Q: The target is a DUF6883 domain-containing protein from Cytophagales: MPGRENAIVEDSKIAGYLLNLQHPDGRSKAGFFLRAGFGLGQAEEFRELLLRQAMWHQVSKTEQTKFGTKYIIDGIVETPHHFSFNLRTVWMLGADSEQPKLVTAYPLTP

The starting binder is a nanobody, numbered sequentially rather than by an antibody scheme: EVQLVESGGGLVQAGGSLRLSCAASGSISSILMMGWYRQAPGKQRVVVASITSSGRTDYSNSVKGRFTISRDNAKNTVYLQMNSLKPEDTAVYYCWLALSSGRNYWGQGTQVTVSS

Predicted complex (target, then binder):
């Protein structure tokens, strides 16, 4: 993924979506991540996990969009709470950007 | 606001060892990750090793078993112990740091040259 060393996970993606049990589209994801050990009190550890995914895992799939290129990165992650799972992260690199931004993340079923 | 200063690079024969150091100074808030990248002549800059605030380490396949990343939290310093060096390890090695705020910083780079 071009610019992976500059990848960013916005605070609104973490607290407002992926760890938000009240988000209509994200609540099932937030439920899983909570059971994996990531509540709002672990937001920094969650960001670290997502950035390590971007830094170390190979791109599984790319998709061209009118806003830029989506990069899909799948990989087994190991949490600091003795839990491992297959994580998909989706990153968007805008045509004029050097900084991929997280779009979403969710576990892949075995 | 954060300055990274690398040291320990140089010329070494194949099979030899070097230890790189990188000291962080300035307005250091919460450090999320530290690491080392390298750029060989005519190639892209690539990740070599990283270490998290909790001490989790990750290595590229090309350096696993030969390189060891470590940190000294009291000194805000990250190290790269490079053993069994090969000519393919010849590159400029860059220290890298990510803060919890999302800001990233790079060192100036230190040259490592491994002669056969």
């Amino acid at each position: 993924m071009p610019g992976r060393e500059n990848a960013i996970v916005e605070d609104s993606k973490i607290a407002g979506y992926l760890l938000n049990l009240q988000h209509p589209d994200g609540r099932s994801k937030a439920g899983f991540f909570l059971r994996a050990g990531f509540g709002l009190g672990q937001a920094e550890e969650f960001r670290e996990l997502l950035l390590r995914q971007a830094m170390w895992h190979q791109v599984s799939k790319t998709e061209q969009t009118k806003f830029g290129t989506k990069y899909i990165i799948d990989g087994i992650v190991e949490t600091p709470h003795h839990f491992s799972f297959n994580l998909r992260t989706v990153w968007m690199l805008g045509a004029d950007s050097e900084q991929p931004k997280l779009v979403t993340a969710y576990p892949l079923t075995p | 606001e954060v300055q990274l200063v690398e040291s320990g690079g140089g010329l070494v024969q194949a099979g030899g060892s070097l230890r790189l150091s990188c000291a962080a100074s300035g307005s250091i808030s919460s450090i999320l990750m530290m690491g080392w990248y390298r750029q060989a002549p005519g190639k892209q800059r690539v990740v070599v090793a990283s270490i998290t605030s909790s001490g989790r380490t990750d290595y590229s396949n090309s350096v696993k078993g030969r390189f060891t990343i470590s940190r000294d939290n009291a000194k805000n310093t990250v190290y790269l112990q490079m053993n069994s060096l090969k000519p393919e390890d010849t590159a400029v090695y860059y220290c890298w740091l990510a803060l919890s705020s999302g800001r990233n910083y790079w060192g100036q780079g230190t040259q490592v040259t491994v002669s056969s």

Where does it sit?

A: Mainly on the target's helical stretch from Glu44 to Trp56, reaching also to Glu5 and Glu78. All structures and binding outcomes here are predictions, with no measurements behind them.

Q: Round one is L32F+D58G+N104D. What do the original residues touch?

A: Binder Leu32 rests against target Glu44, Arg47 and Glu48, and Asp58 against target Trp56, while Asn104 grazes target Glu5 and Asn6. Predicted binding is far weaker. No reliable pose emerges, and no single edit can be blamed.

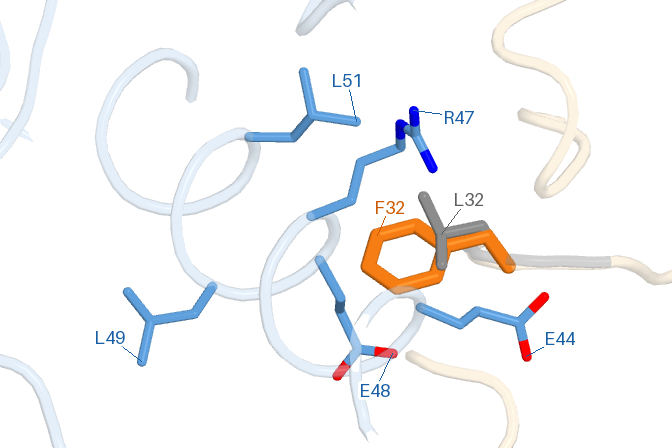
L32F overlaid on the earlier pose near target Glu44, Arg47, Glu48 and Leu51, with the old side chain gray, the new orange and target residues blue. Each close-up shows one of several predicted models, with close polar atoms joined by dashes; only those that persist from model to model count as bonds in the text.

Q: What about S50W+D58V+Y59W?

A: Binder Ser50 touches target Met55 and hydrogen-bonds to Trp56, which binder Asp58 contacts and Tyr59 brushes. Predicted binding weakens sharply, leaving the placement uncertain. Tryptophan may be too bulky for Ser50's space.

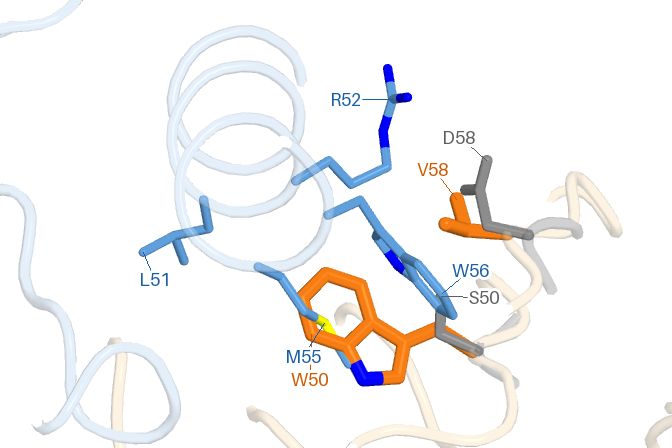
S50W+D58V overlaid on the earlier pose near target Met55 and Trp56.

Q: And Y59R alone?

A: Binder Tyr59 only skims target Trp56. Predicted binding is essentially unchanged, so the edit is dropped. Arginine makes equally little contact.

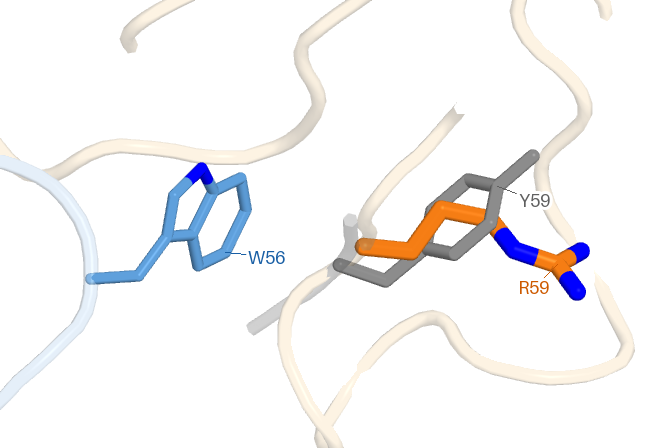
Y59R beside target Trp56.

Q: What does T52N do?

A: Binder Thr52, in CDR2, lies against target Glu48. Predicted binding holds level, and threonine stays. Asparagine adds a hydrogen bond to Glu48, perhaps offset by lost packing of binder Tyr37 and Ser50 against target Met55 and Trp56, respectively.

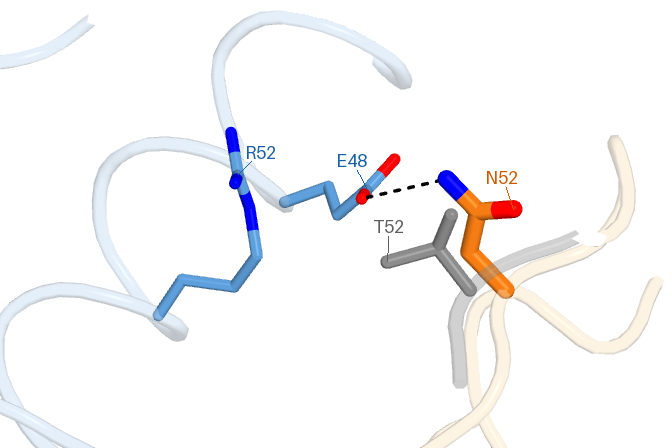
T52N beside target Glu48 and Arg52.

Q: How does Y59N fare?

A: It replaces the same tyrosine at the edge of target Trp56, and predicted binding hardly moves. Asparagine also just grazes the ring, suggesting a peripheral position. The edit is not kept.

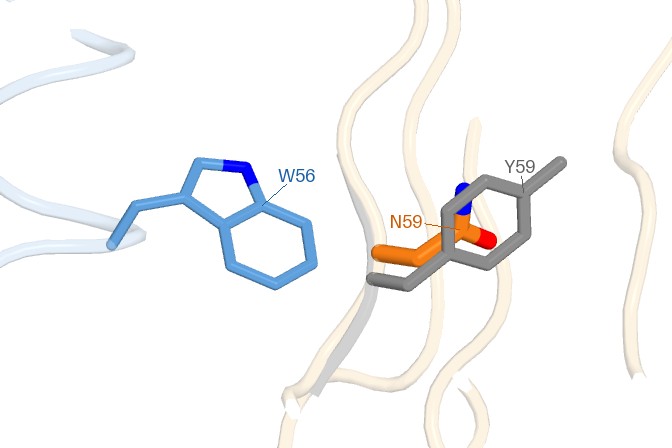
Y59N beside target Trp56.

Q: And L32D?

A: Binder Leu32, in CDR1, lies across target Glu44, Arg47 and Glu48. Predicted binding becomes much weaker, with no dependable pose. Leucine probably covers the carbon stems of those charged side chains, whereas aspartate offers less nonpolar surface and brings negative charge near two glutamates.

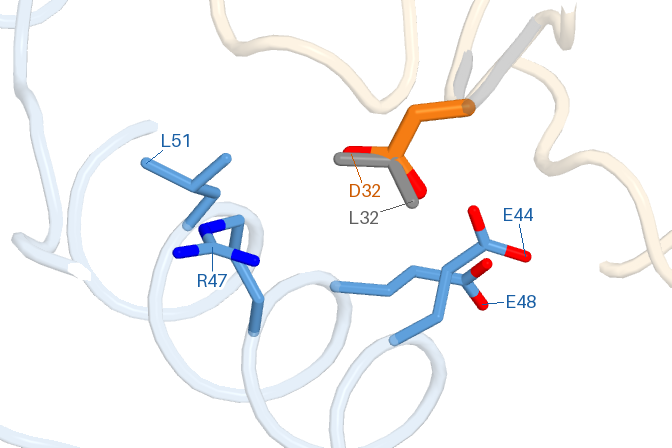
L32D overlaid on the earlier pose near target Glu44, Arg47 and Glu48.

Q: What happens with T52N+S53D+Y59F?

A: Binder Thr52 contacts target Glu48, Ser53 brushes it, and Tyr59 skims target Trp56. The result is far weaker predicted binding and no trustworthy placement. Since T52N alone and other edits at 59 are neutral, suspicion falls on S53D, which Glu48 could repel.

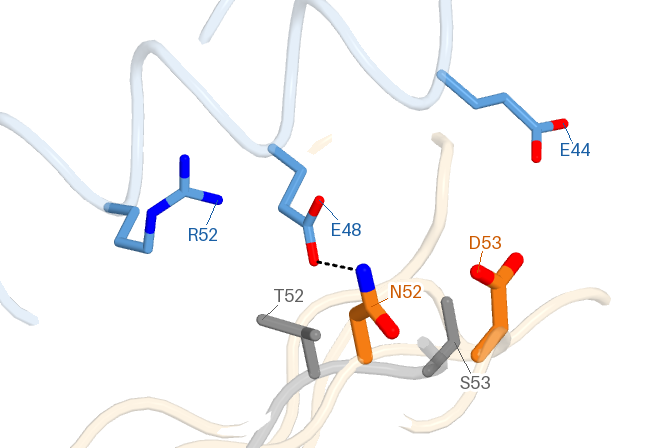
T52N+S53D near target Glu44, Glu48 and Arg52.

Q: What about L99K?

A: Binder Leu99, in CDR3, has no consistent target contact. Predicted binding is stronger, making this the best design so far. Lysine finds no steady partner either, but binder Thr52 and Ser53 gain hydrogen bonds to target Glu48, and Thr52 meets target Arg52, while binder Ser100 loses packing against target Glu44. Positive charge may suit this glutamate-rich site, or the loops may settle differently.

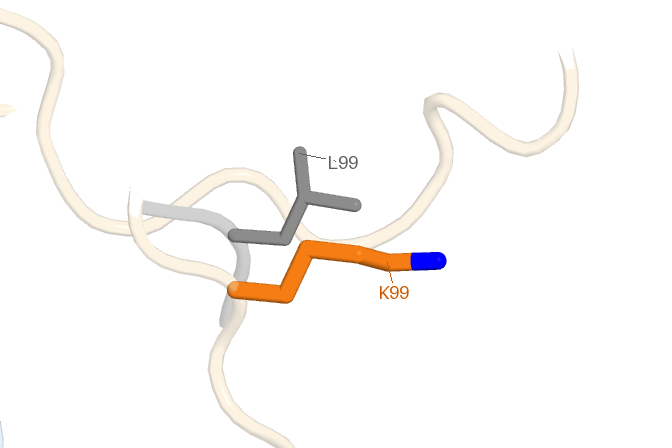
L99K, with no target residue close enough to show.

Q: With Lys99 carried forward, what does G102Q do?

A: Binder Gly102 lightly touches target Ile8 and Gln99. Predicted binding strengthens, and the edit is kept. Glutamine makes no lasting contact, so the effect may be indirect. Binder Leu32 gains packing against target Glu44, and Met33 against target Glu48 and Leu51, though binder Thr52 and Ser54 lose hydrogen bonds to Glu48.

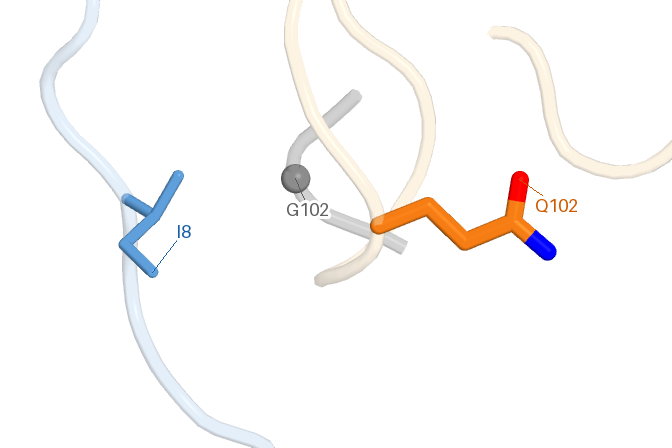
G102Q near target Ile8.

Q: And S50G+T52V+N104D?

A: Binder Ser50 hydrogen-bonds to target Trp56, Thr52 rests on target Glu48 and Arg52, and Asn104 hydrogen-bonds to the target backbone at Glu5 and Ala7. Predicted binding is much weaker, with no clear pose. Each edit removes a side-chain hydrogen-bond donor, which may matter, but their effects cannot be separated.

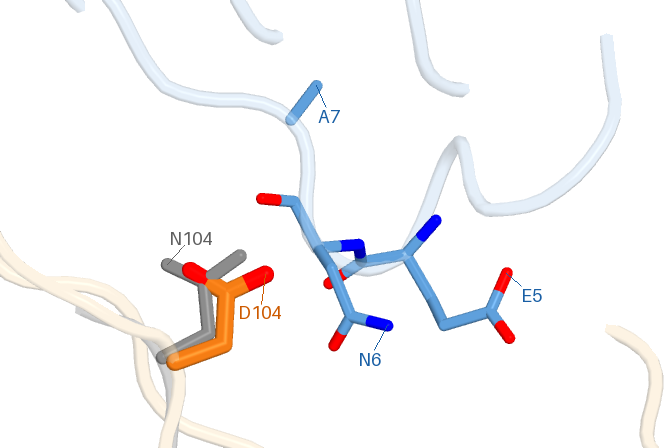
N104D overlaid on the earlier pose near target Glu5, Asn6 and Ala7.

Q: How about L32N+M33A+S50G?

A: Binder Leu32 covers target Glu44, Arg47 and Glu48, Met33 spans target Glu48, Leu51, Arg52 and Met55, and Ser50 bonds to target Trp56. This round greatly weakens predicted binding and yields no reliable placement. Stripping nonpolar surface from CDR1 plausibly contributes.

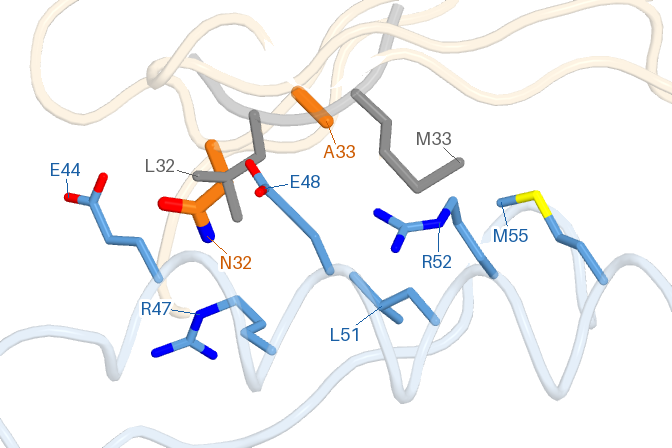
L32N+M33A near target Arg47, Glu48, Leu51 and Met55.

Q: What does S100L do?

A: Binder Ser100 just reaches target Glu44 and Arg47. Predicted binding comes out far weaker. Leucine packs against both, but binder Thr52 loses its packing with target Arg52, and Ser53 its backbone hydrogen bond to target Glu48. The extra bulk may shift CDR2 out of position.

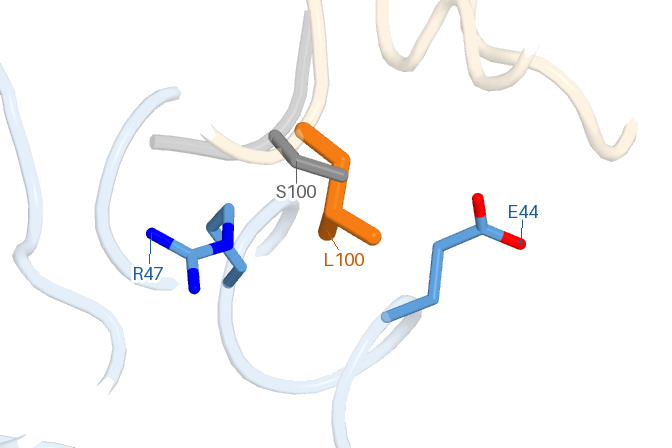
S100L beside target Glu44 and Arg47.

Q: And L32I+S50G+Y59N?

A: Binder Leu32 meets target Glu44, Arg47 and Glu48, while Ser50 bonds to target Trp56 and Tyr59 brushes it. Predicted binding weakens greatly. Ile32 retains Arg47 and Glu48, but Gly50 and Asn59 scarcely reach Trp56. Binder Thr52 also loses target Arg52, and Ser53 its bonds to Glu48. Losing the Ser50 hydroxyl is a plausible cause, though not an isolated one.

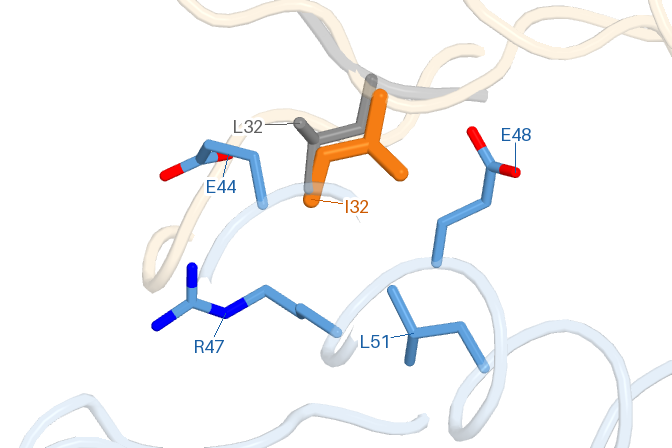
L32I near target Glu44, Arg47, Glu48 and Leu51.

Q: What about L32I+S53G+N104D?

A: Binder Leu32 has those same partners, Ser53 hydrogen-bonds to target Glu48, and Asn104 to the target backbone at Glu5 and Ala7. Far weaker predicted binding follows, without a convincing pose. Glycine lacks serine's hydroxyl, and aspartate cannot donate to backbone carbonyls, so either could contribute.

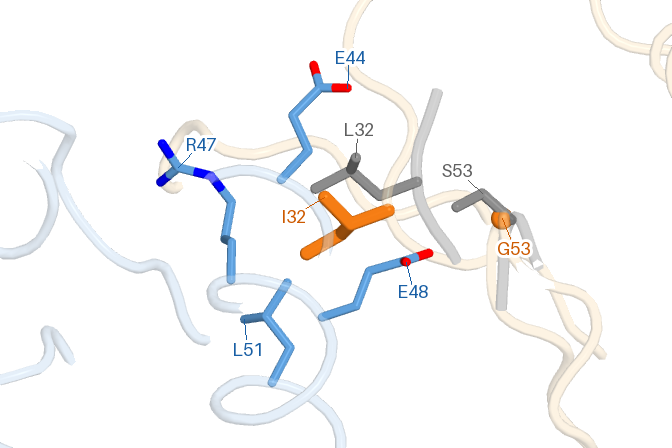
L32I+S53G overlaid on the earlier pose near target Glu44, Arg47, Glu48 and Leu51.

Q: And L32I+Q102N+N104R?

A: Binder Leu32 and Asn104 start with the contacts just described, and Gln102 has no steady partner. Predicted binding is stronger, so this becomes the best design so far. Ile32 trades target Glu44 for nonpolar Leu51. Asn102 lies against target Ile8 and hydrogen-bonds to Val9's backbone. Arg104 keeps the backbone bonds and adds packing against target Asn6.

Elsewhere, binder Thr52 and Ser54 gain hydrogen bonds to target Glu48, while Ser53 loses its side-chain bond there. Binder Met33 loses packing with Glu48, and Val47 with target Met55. A closer fit to the target's N-terminal loop may help, but no edit earns the credit alone.

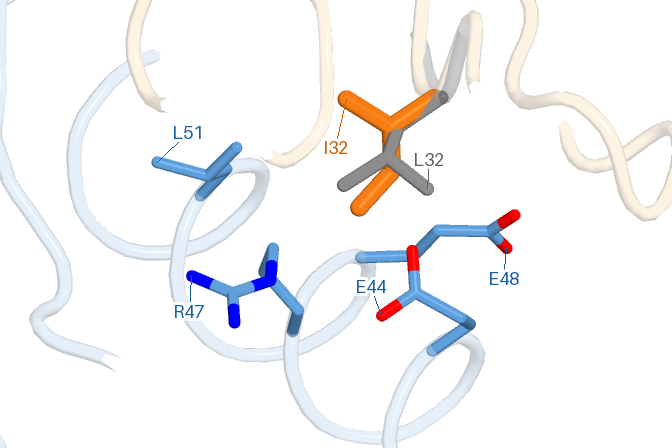
L32I beside target Glu44, Arg47, Glu48 and Leu51.

Q: From there, what does S50D+S54I+S100G do?

A: Binder Ser50 hydrogen-bonds to target Trp56, Ser54 to target Glu48, and Ser100, through its backbone, to target Arg47. Predicted binding is much weaker. Asp50 keeps Trp56, touches target Met55 and forms a salt bridge with Arg52, but Ile54 exchanges Glu48 for target Pro80, and Gly100 hardly reaches Arg47. Binder Ile32 and Arg56 lose packing with target Leu51 and Arg52, respectively, and binder Thr52 loses its Glu48 bond. These losses probably outweigh the new bridge.

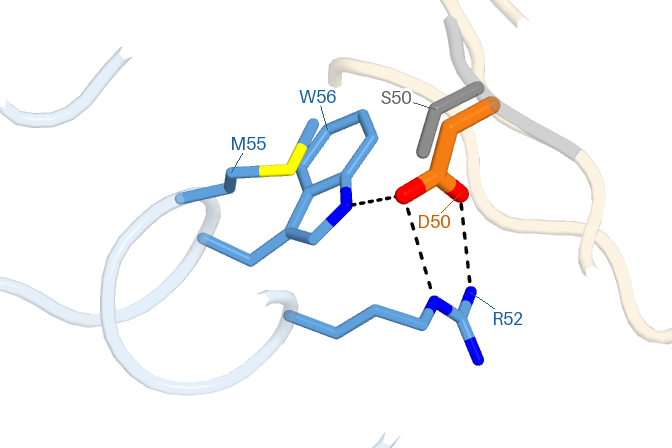
S50D near target Arg52, Met55 and Trp56.

Q: Which design is best overall?

A: L32I+L99K+G102N+N104R, with far stronger predicted binding than the start: EVQLVESGGGLVQAGGSLRLSCAASGSISSIIMMGWYRQAPGKQRVVVASITSSGRTDYSNSVKGRFTISRDNAKNTVYLQMNSLKPEDTAVYYCWLAKSSNRRYWGQGTQVTVSS

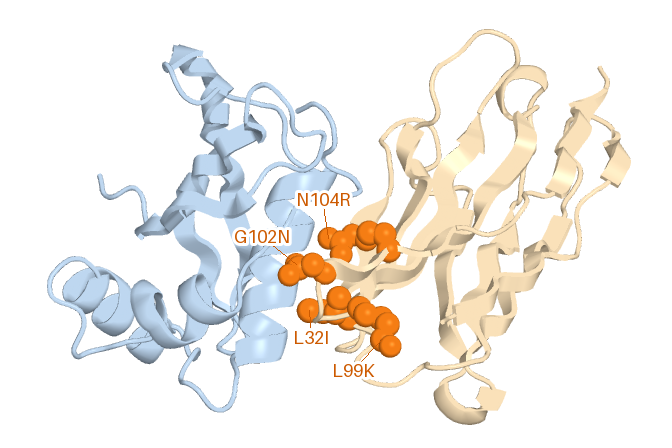
The final complex, with the target pale blue, the binder pale orange and side chains differing from the start as orange spheres.

Q: What does this target want from a binder?

A: The predictions favor nonpolar side chains at binder positions 32 and 33 against the target helix around Leu51, with aromatic binder Tyr37 and Trp96 on target Met55. In CDR2 they favor small hydrogen-bonding residues: Ser50 for target Trp56, and Thr52, Ser53 and Ser54 for target Glu48. Binder Arg56 and Asp58 add salt bridges to target Glu78 and Arg52. In CDR3 they favor lysine at 99 and, as part of a combination, Asn102 and Arg104 bonding to the target's N-terminal backbone.

They argue against aspartate at binder position 32 and leucine's bulk at 100. Acidic residues at 53 or 104 and replacements for Ser50 also look unfavorable, though that evidence comes only from combined edits.